User: I'd like to understand the surface this antibody covers on its target, bacterial chorismate mutase: mostly one face of its helices, with charged, polar and greasy patches side by side. Here are the sequences to work from.
Target, chorismate mutase: MAVNCESLEHVREQIDGLDRQIISLLAERGVYVSQAARFKKDSNAVRAPQRVEQVINKVRGLADELGANPEVAEAVYRAMIAGFIQQELAEHSALTR
Starting antibody, heavy chain (HC) then light chain (LC): VH: EVKLEESGAELVRPGASVTLSCAASGYDFTKSAIHWVKQPPVGGLEWIGTLSLRIGRAAYNQNFKGRATLTADKSSSTAYMELRSLTSEDSAVYYCTRLVYFESPPGSVYTFAYWGQGTSVTVSS VL: DIQMTQSPSSLSASLGGKVTITCQSSQDIRNNVGWYQHKPGKGPRLLIHYSSNLAPDIPSRFSGSGSGRDYSFSISNLEPEDTATYYCLQTYGKPKTFGAGTKLELK

Predicted starting complex, target first:
Amino acid sequence: MAVNCESLEHVREQIDGLDRQIISLLAERGVYVSQAARFKKDSNAVRAPQRVEQVINKVRGLADELGANPEVAEAVYRAMIAGFIQQELAEHSALTR
Amino acid sequence: EVKLEESGAELVRPGASVTLSCAASGYDFTKSAIHWVKQPPVGGLEWIGTLSLRIGRAAYNQNFKGRATLTADKSSSTAYMELRSLTSEDSAVYYCTRLVYFESPPGSVYTFAYWGQGTSVTVSS
Amino acid sequence: DIQMTQSPSSLSASLGGKVTITCQSSQDIRNNVGWYQHKPGKGPRLLIHYSSNLAPDIPSRFSGSGSGRDYSFSISNLEPEDTATYYCLQTYGKPKTFGAGTKLELK
């Protein structure tokens, strides 16, 4: 639950706490992205453009359900997925050599 | 069985307020959003807004902002909509509905699968 | 706001026949469209979600298709119970917006 902040300092403290949680979840997500590289035959399977659009559809709906802004959720997830695709491509290339 | 049970018909005067209720059962009320929809006697359906039970935050169609208030009582699994400063244009049937996630390749989406049967509001002088 | 232009506004059709209703959105909504049946005194009933997916317990004579901005909904083998008003709804953006509706009557 969001707290009612009484100062900009208090707001920044709340955001800092959330940022630690977000980064922890990104690290955890990255573990599974790395595991996925072993199961993909080529770089096209890594890029998976239809899969990306399915994930974006899902997170926009999740934003609606949870009370987040779906435009923000989409923007964040597209950047995040692009970053993880680059990580996975590098790992996939190393495995197939 | 998911059910949304809406309150009974309302006859009110212009300038008054009304509060409509939507009692939910058959699912975890606290993990879903409740949406409200207006059906005027002439014209089509209009989305009013949503209340996320998870974070307790409402979002409104601009046409209703400042006149509608969405709340809920988690202990009774009941959502409420208050409409203020009523005019004859507010005479309509009002529905509550909930988003449901359908996981169905190729597209997994949230859609309005469950609806109340509607509450008729008549504003007359 | 995303406009949903639904046509026709009304239809009259024969038992056993087929009808098609269309909705065009003012922007790409990525198949985030549902089709609903509405009868007086009852809440809307979901028939099709995500443009083409049949909702649970809905007969296969109901179908949907389309992508981008152009979406279609059809009822085949029309039955007397199909007399109702039908709506498309986009859930891609906020506010969520409906088509104006199509009243279907059977002769």
């Amino acid at each position: 639950m969001a707290v009612n902040c009484e100062s900009l300092e208090h707001v920044r403290e709340q955001i800092d706490g959330l940022d630690r949680q977000i980064i922890s979840l990104l690290a955890e997500r990255g573990v599974y992205v790395s595991q996925a590289a072993r199961f993909k035959k080529d770089s096209n399977a890594v890029r998976a453009p239809q899969r990306v659009e399915q994930v974006i559809n899902k997170v926009r709906g999740l934003a609606d359900e949870l009370g987040a802004n779906p435009e923000v959720a989409e923007a964040v997830y597209r950047a995040m997925i692009a970053g993880f695709i680059q990580q996975e491509l590098a790992e996939h290339s190393a495995l197939t050599r | 069985e998911v059910k949304l049970e809406e309150s009974g018909a309302e006859l009110v005067r212009p300038g008054a307020s009304v509060t409509l209720s939507c009692a939910a059962s058959g699912y975890d009320f606290t993990k879903s959003a409740i949406h409200w929809v207006k059906q005027p006697p002439v014209g089509g359906l209009e989305w009013i807004g949503t209340l996320s039970l998870r974070i307790g935050r409402a979002a409104y169609n601009q046409n209703f902002k400042g006149r509608a208030t969405l709340t809920a009582d988690k202990s009774s699994s009941t959502a409420y909509m208050e409409l203020r400063s009523l005019t004859s244009e507010d005479s309509a049937v009002y529905y509550c509905t909930r988003l449901v996630y359908f996981e169905s390749p190729p597209g997994s989406v949230y859609t309005f699968a469950y609806w109340g049967q509607g509450t008729s509001v008549t504003v007359s002088s | 706001d995303i406009q949903m232009t639904q046509s026709p506004s009304s239809l009259s059709a024969s038992l056993g026949g087929k009808v098609t209703i269309t909705c065009q959105s003012s922007q790409d909504i990525r198949n985030n469209v549902g089709w609903y049946q509405h009868k007086p005194g009852k809440g809307p009933r979901l028939l099709i979600h995500y443009s083409s997916n049949l909702a649970p317990d809905i007969p296969s004579r109901f179908s949907g298709s389309g992508s981008g901005r152009d979406y279609s909904f059809s009822i085949s083998n029309l039955e007397p119970e199909d007399t109702a008003t039908y709506y498309c709804l986009q859930t891609y953006g906020k506010p969520k917006t409906f088509g104006a509706g199509t009243k279907l009557e059977l002769k």
What does the starting design touch?

Expert: Numbering simply runs along each chain. On the target, basic Lys58 and Arg60 sit near acidic Asp64, Glu65, Glu71 and Glu74, with Leu62, Leu66 and Gly67 among them. HC Tyr110 lies against Gly61, Leu62 and Glu65. LC Lys94 and Lys96 form salt bridges with Asp64, and LC Arg30 forms one with Glu74. None of these antibodies has been made or tested: structures and binding effects alike are computed.

User: Take V109H and Y110L in HC CDR-H3 with Y92E in LC CDR-L3. Val109 grazes the target's Asn57, Tyr110 also hydrogen-bonds Glu65, and LC Tyr92 lies on Arg60, with a backbone hydrogen bond to it. Is this variant likely to make the binder stickier toward the target?

Expert: No, it is predicted to be less sticky, so the starting design stays the best so far. The model finds no reliable placement, so there are no new contacts to read. Losing Tyr110's aromatic ring may contribute, but three replacements came together and none can be singled out.

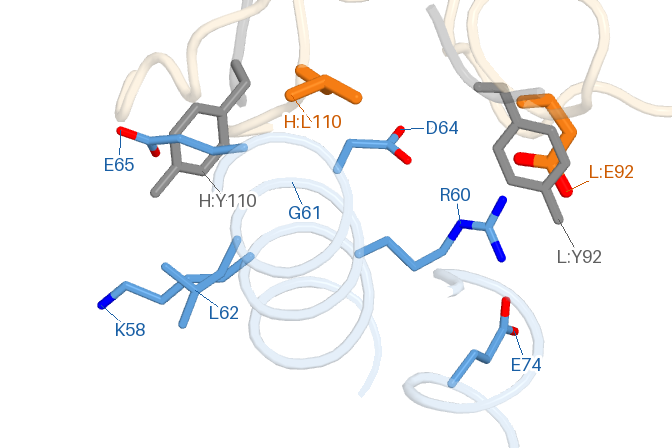
HC Y110L and LC Y92E near the target's Lys58, Arg60, Leu62 and Glu65, with old side chains gray, new ones orange and target residues blue. Dashes in these pictures mark polar contacts in a single prediction; a bond that most other predictions lack is treated as absent in the text.

User: Next, G93R in LC CDR-L3. Gly93 makes no lasting contact with the target. Does the replacement tend to improve or spoil binding?

Expert: It tends to improve it, by prediction, and G93R is carried forward. Arg93 forms a salt bridge with the target's Glu71, though it also sits near the like-charged Arg60. The likely reason is the new attraction between opposite charges, which seems to outweigh that repulsion.

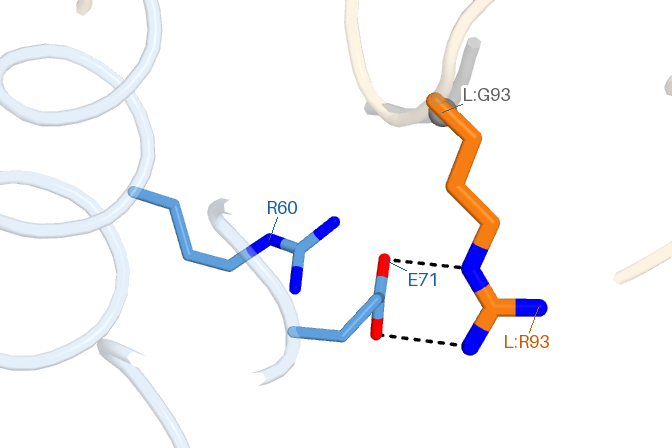
LC G93R beside the target's Arg60 and Glu71.

User: Now K96R, also in LC CDR-L3. Lys96 holds a salt bridge with the target's Asp64. How does this variant fare against the best design so far?

Expert: It is predicted to fare worse, so Lys96 stays. Arg96 keeps the salt bridge with Asp64, and the other changes are small: HC Ser52, for instance, shifts a hydrogen bond from the backbone of Leu66 to that of Glu65. The contacts don't explain the drop.

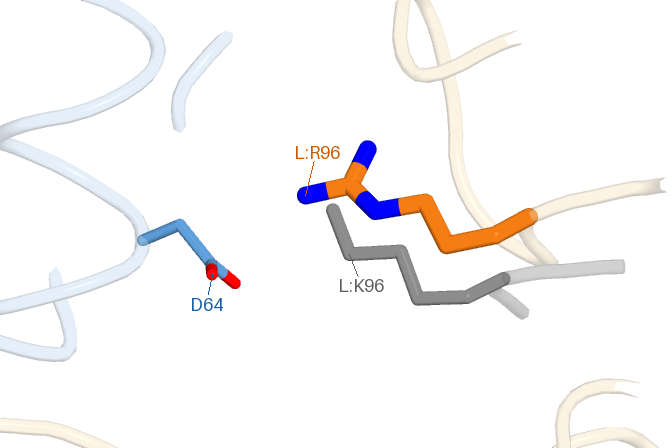
LC K96R beside the target's Asp64.

User: Consider three together: S32R in HC CDR-H1, S108N in HC CDR-H3 and N32H in LC CDR-L1. HC Ser32 only brushes the target's Glu65, Ser108 makes a backbone hydrogen bond to Asn57, and LC Asn32 hydrogen-bonds Asn57. True or false: the binder no longer binds as well as the best design so far?

Expert: False; it is predicted to bind better, and all three replacements are carried forward. HC Arg32 lies against Glu65 and forms a salt bridge with it. Asn108 keeps the backbone bond to Asn57 and adds side-chain hydrogen bonds to Asn57 and the backbone of Gln54. LC His32 merely grazes Asn57. The added charge pairing and polar contacts probably help, but this variant can't divide the credit.

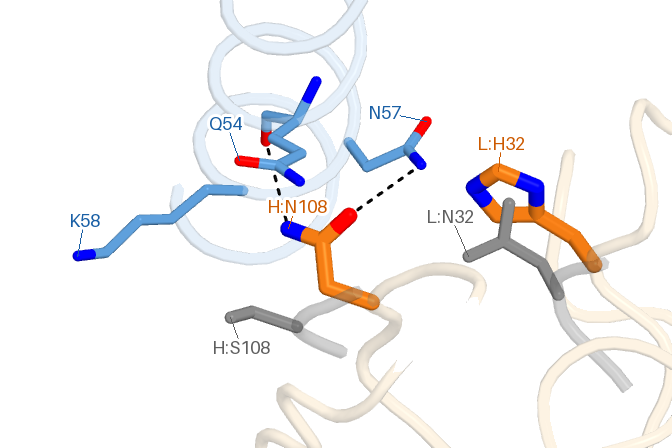
HC S108N and LC N32H near the target's Gln54, Asn57 and Lys58.

User: What about L99Q in HC CDR-H3, with H32P in LC CDR-L1 and Y92D in LC CDR-L3? Leu99 rests on the target's Glu65, His32 touches Asn57 lightly, and Tyr92 holds Arg60 as before. Is this variant predicted to bind more strongly?

Expert: No, it is predicted to bind far more weakly, and the best design so far is unchanged. Gln99 only skims Asp64 and Glu65, while LC Pro32 and Asp92 make no lasting contact. LC Arg93 also loses its salt bridge with Glu71. The lost contacts plausibly account for the fall, but not for each replacement's share.

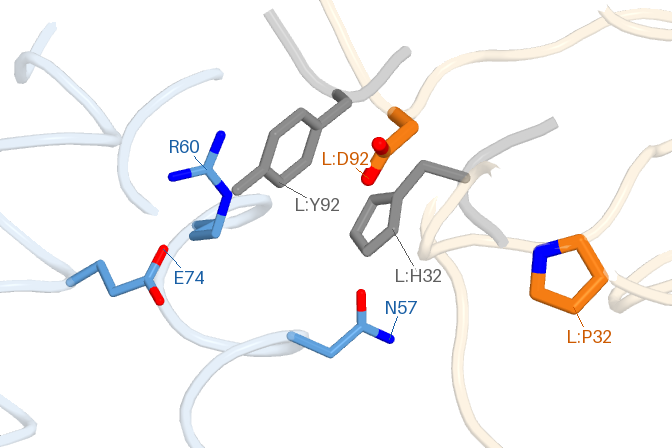
LC Y92D and H32P near the target's Asn57, Arg60 and Glu74.

User: Then R32S by itself in HC CDR-H1. Arg32 has the salt bridge with the target's Glu65. Is the binder likely to become stickier?

Expert: No, it is predicted to be less sticky, so Arg32 stays. Ser32 still hydrogen-bonds Glu65, but it carries no charge to pair with that acid, which is the likely reason. HC Asn108 also loses contacts with Gln54 and its backbone bond to Asn57. Because this replacement stands alone, it suggests that Arg32 itself matters.

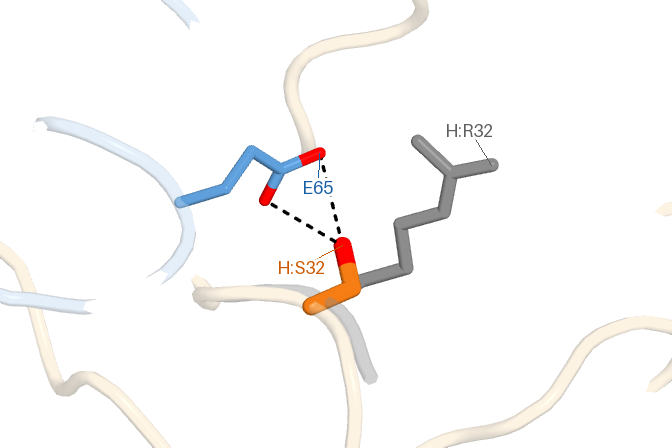
HC R32S beside the target's Glu65.

User: Could you tell me whether R57W, in HC CDR-H2, tends to improve or spoil binding? Arg57 lies at the edge, just reaching the target's Gly67.

Expert: It tends to spoil it, according to the prediction, and Arg57 is kept. Trp57 settles against Ala2 of the target instead. Meanwhile HC Ser52 loses hydrogen bonds to the backbones of Glu65 and Gly67, and Asn108 loses one to the backbone of Gln54. Perhaps the bulky ring disturbs its neighbors more than its new contact repays.

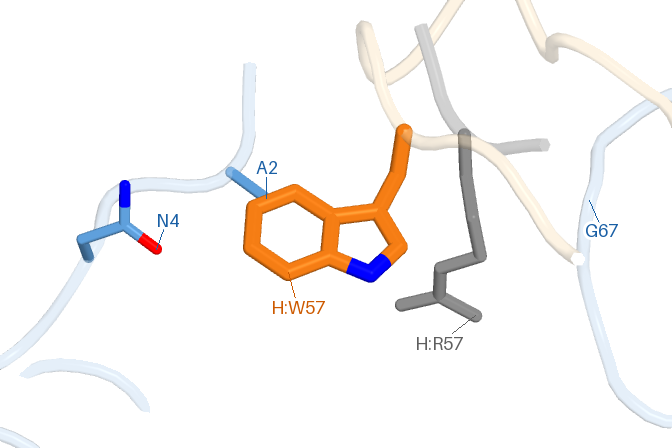
HC R57W near the target's Ala2, Asn4 and Gly67.

User: Another trio: L99Y and Y110R in HC CDR-H3, with H32F in LC CDR-L1. Leu99 rests on the target's Glu65, Tyr110 covers Lys58, Gly61, Leu62 and Glu65, and LC His32 grazes Asn57. How does it fare?

Expert: Far worse, by prediction, so nothing is carried forward. No trustworthy arrangement emerges, and the new contacts can't be described. Arg110 would bring a positive charge near Lys58 and give up the aromatic ring, a possible cause, though the other two replacements may share the blame.

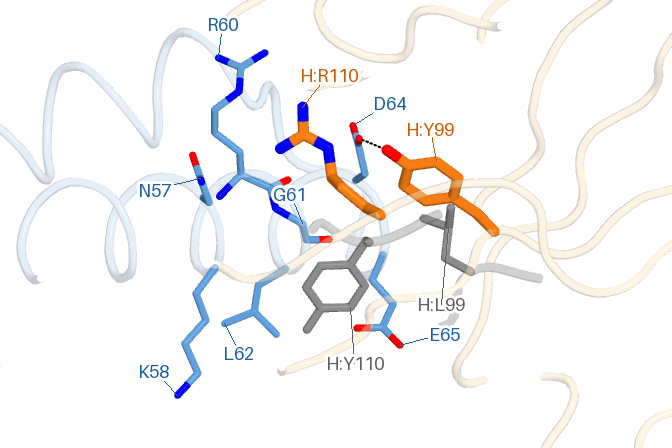
HC Y110R and L99Y near the target's Lys58, Gly61, Leu62 and Glu65.

User: Try N108Q in HC CDR-H3 with Y50F in LC CDR-L2. Asn108 hydrogen-bonds Asn57 and the backbone of Gln54 on the target; Tyr50 just meets Asn57. True or false: this variant no longer binds as well as the best design so far?

Expert: True, it is predicted to bind less well, and both original residues stay. Gln108 makes only light contact with Gln54, Asn57 and Lys58, and Phe50 touches Asn57 as lightly as Tyr50 did. Gln has the same polar group as Asn on a longer side chain, so length may be what costs the hydrogen bonds. The pair was not separated, however.

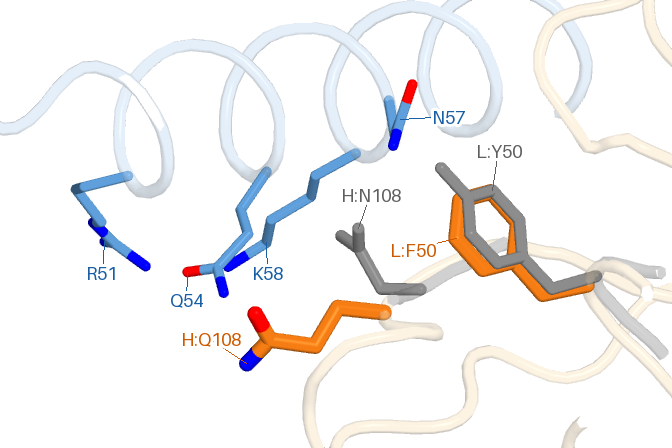
HC N108Q and LC Y50F near the target's Gln54, Asn57 and Lys58.

User: Now G56D in HC CDR-H2 with R30K and H32Q in LC CDR-L1. Gly56 makes no lasting contact. LC Arg30 bridges to the target's Glu74 despite nearby Arg60 and Arg78, and His32 skims Asn57. Is this variant predicted to bind more strongly?

Expert: No, it is predicted to bind more weakly, and the best design so far stands. Gln32 does gain a hydrogen bond to Asn57, and Asp56 brushes Met1. But Lys30 loses the bridge to Glu74, and LC Tyr92 loses its hold on Arg60. Those losses may outweigh the gains; which replacement drives them is unclear.

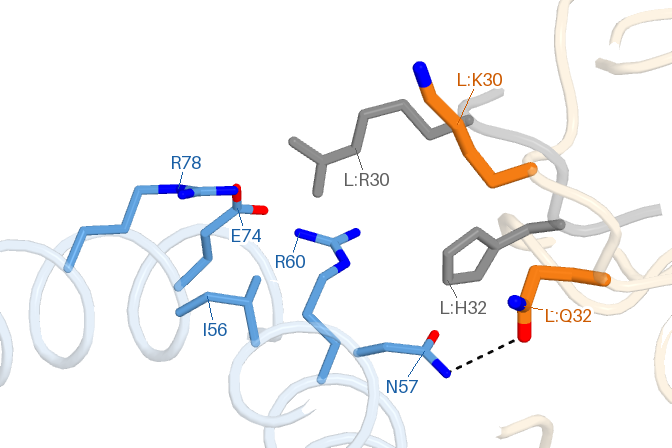
LC R30K and H32Q near the target's Asn57, Arg60, Glu74 and Arg78.

User: Here is another set: R32K and A33R in HC CDR-H1, plus N108L in HC CDR-H3. Arg32 bridges to the target's Glu65, Ala33 lies on Glu65 with a backbone hydrogen bond, and Asn108 bonds Gln54 and Asn57. Would it be stickier?

Expert: No, it is predicted to be much less sticky, so all three are dropped. The model offers no dependable placement. Leu108 cannot make Asn's side-chain hydrogen bonds, and Arg33 is far bulkier than Ala; either could contribute, but the variant doesn't separate them.

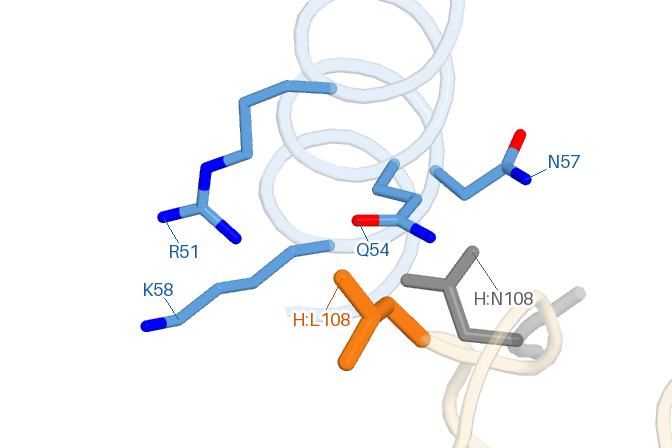
HC N108L near the target's Gln54, Asn57 and Lys58.

User: Does pairing R57D in HC CDR-H2 with Y110D in HC CDR-H3 improve or spoil binding? Arg57 skirts the target's Gly67, and Tyr110 spans Lys58 to Glu65.

Expert: It tends to spoil it badly, in the prediction, and neither replacement is kept. Again no reliable arrangement results. Asp110 would lose the aromatic surface and put a negative charge near Glu65, a likely handicap, though R57D may also do harm.

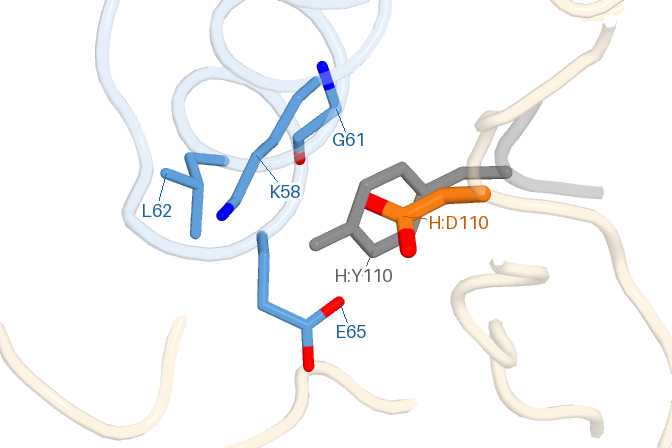
HC Y110D near the target's Lys58, Gly61, Leu62 and Glu65.

User: Return to LC CDR-L3 for R93Y alone. Arg93 bridges to the target's Glu71, close to Arg60. How does the variant fare?

Expert: It is predicted to fare worse, so Arg93 remains. Tyr93 has only slight contact with Arg60 and Glu71. LC Lys94 gains contact with Pro70, but HC Ser52 loses hydrogen bonds to the backbones of Glu65 and Gly67. Losing the charge that pairs with Glu71 is the likely reason, in keeping with the predicted gain from G93R.

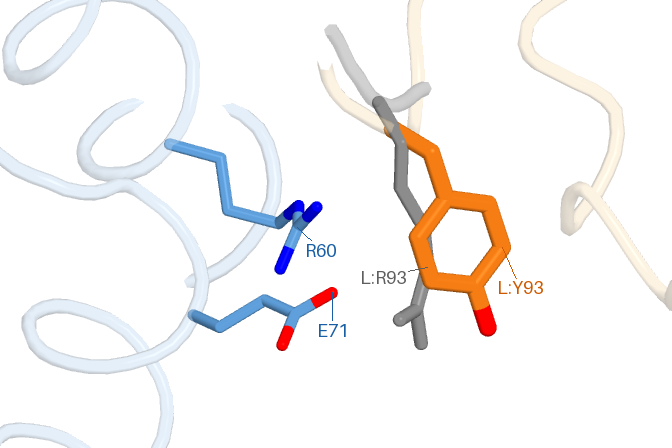
LC R93Y beside the target's Arg60 and Glu71.

User: Next come R32K in HC CDR-H1, R54M in HC CDR-H2 and Y101I in HC CDR-H3. Arg32 bridges to the target's Glu65, Arg54 lies on Leu66, and Tyr101 lies on Lys58. True or false: the binder now binds less well than the best design so far?

Expert: True, it is predicted to bind less well, and the three original residues stay. Met54 and Ile101 keep their partners, but Lys32 merely grazes Glu65. Asn108 also loses its contacts with Gln54. The weakened pairing with Glu65 is a plausible cause, though Lys is positively charged too, and the trio was not separated.

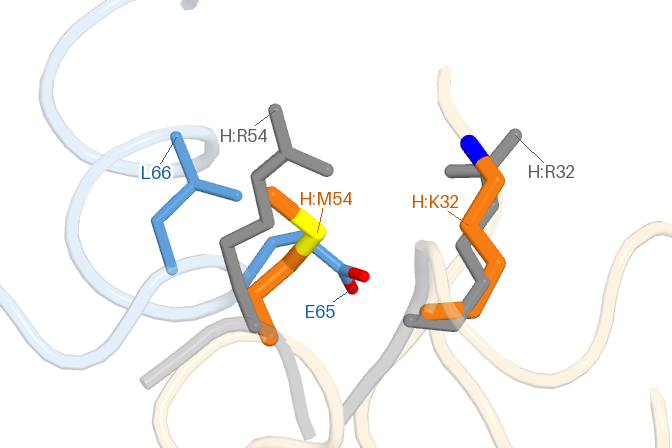
HC R54M and R32K near the target's Glu65 and Leu66.

User: And N108R in HC CDR-H3 with R30K in LC CDR-L1? Asn108 bonds the target's Gln54 and Asn57, while LC Arg30 bridges to Glu74. Is stronger binding predicted?

Expert: No, the prediction is much weaker binding, so both replacements are dropped. Arg108 still lies against Gln54 but comes near Arg51, and Lys30 again makes no lasting contact. Repulsion between the two arginines and the lost bridge to Glu74 may both count; their shares are unknown.

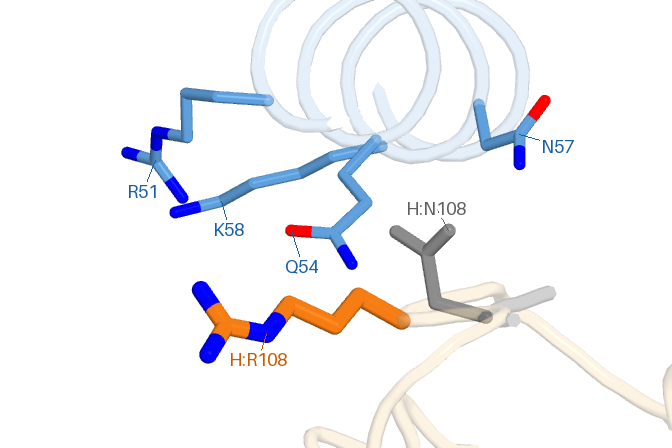
HC N108R near the target's Arg51, Gln54, Asn57 and Lys58.

User: Consider R54N in HC CDR-H2 with Y92L in LC CDR-L3. Arg54 rests on the target's Leu66; Tyr92 lies on Arg60 and holds it through a backbone hydrogen bond. Is the binder likely to be stickier?

Expert: Yes, it is predicted to be stickier, and both replacements are carried forward. Asn54 stays against Leu66 and adds a side-chain hydrogen bond to its backbone. Leu92 keeps both of Tyr92's contacts with Arg60. HC Ile55 does lose its contact with Gly67. The added hydrogen bond may help, but the credit can't be split.

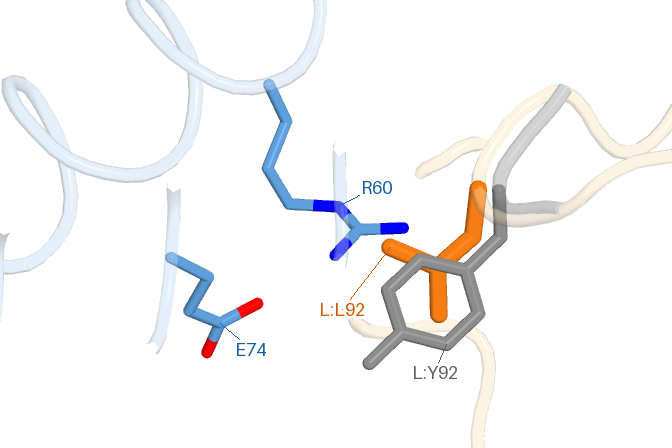
LC Y92L near the target's Arg60 and Glu74.

User: What of E103W and N108Y, both in HC CDR-H3? Glu103 makes no lasting contact, and Asn108 still bonds the target's Gln54 and Asn57. Do they improve or spoil binding?

Expert: They tend to spoil it badly, by prediction, and the best design so far is unchanged. Trp103 also finds no lasting contact, and Tyr108 only skims Asn57. HC Leu99 and Ile55 gain contacts with Asp64 and Gly67, but Ala33 loses its backbone bond to Glu65. Tyr's bulky ring probably suits this spot less than compact Asn, though E103W may matter too.

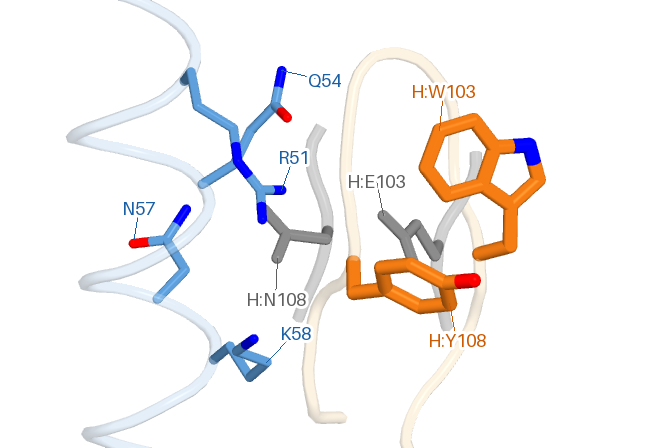
HC N108Y and E103W near the target's Arg51, Gln54, Asn57 and Lys58.

User: Which design comes out on top overall?

Expert: The one carrying HC S32R, R54N and S108N with LC N32H, Y92L and G93R. It is predicted to bind far better than the starting design, with moderate confidence in its modelled interface.
Final antibody, HC then LC: VH: EVKLEESGAELVRPGASVTLSCAASGYDFTKRAIHWVKQPPVGGLEWIGTLSLNIGRAAYNQNFKGRATLTADKSSSTAYMELRSLTSEDSAVYYCTRLVYFESPPGNVYTFAYWGQGTSVTVSS VL: DIQMTQSPSSLSASLGGKVTITCQSSQDIRNHVGWYQHKPGKGPRLLIHYSSNLAPDIPSRFSGSGSGRDYSFSISNLEPEDTATYYCLQTLRKPKTFGAGTKLELK

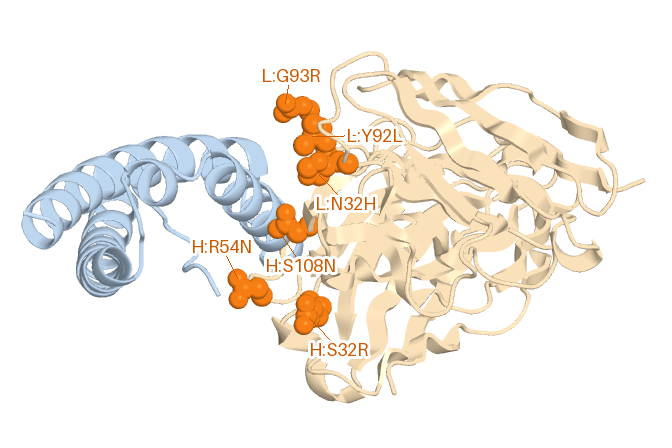
The whole final complex, with the target pale blue, the binder pale orange and the side chains that differ from the start shown as orange spheres.

User: So what does this target want from a binder?

Expert: The predictions favor positive charge facing its acids. The clearest cases are HC Arg32 at Glu65 and LC Arg93 at Glu71, since removing either alone weakens predicted binding. LC Lys94 and Lys96 both pair with Asp64; Lys is favored over Arg at 96, for reasons the contacts don't show, and 94 was never varied. LC Arg30 pairs with Glu74, a bridge Lys fails to keep both times, though always in company.

HC 108 favors compact, polar Asn by Gln54 and Asn57: Gln, Leu, Arg and Tyr all do worse, each alongside other replacements. HC 110 favors Tyr's aromatic ring across Lys58 to Glu65; Leu, Arg and Asp all fail there, again in company. HC 54 seems to suit Asn at Leu66, and LC 92 accepts Leu or Tyr on Arg60, while variants with Asp or Glu there do worse.

Best avoided, on these predictions, are Trp in place of HC Arg57 and, with less certainty, a bulky residue at HC 33 or a polar or aromatic one in place of HC Leu99. LC 32 remains open: His is in the final design, but its own contribution was never isolated.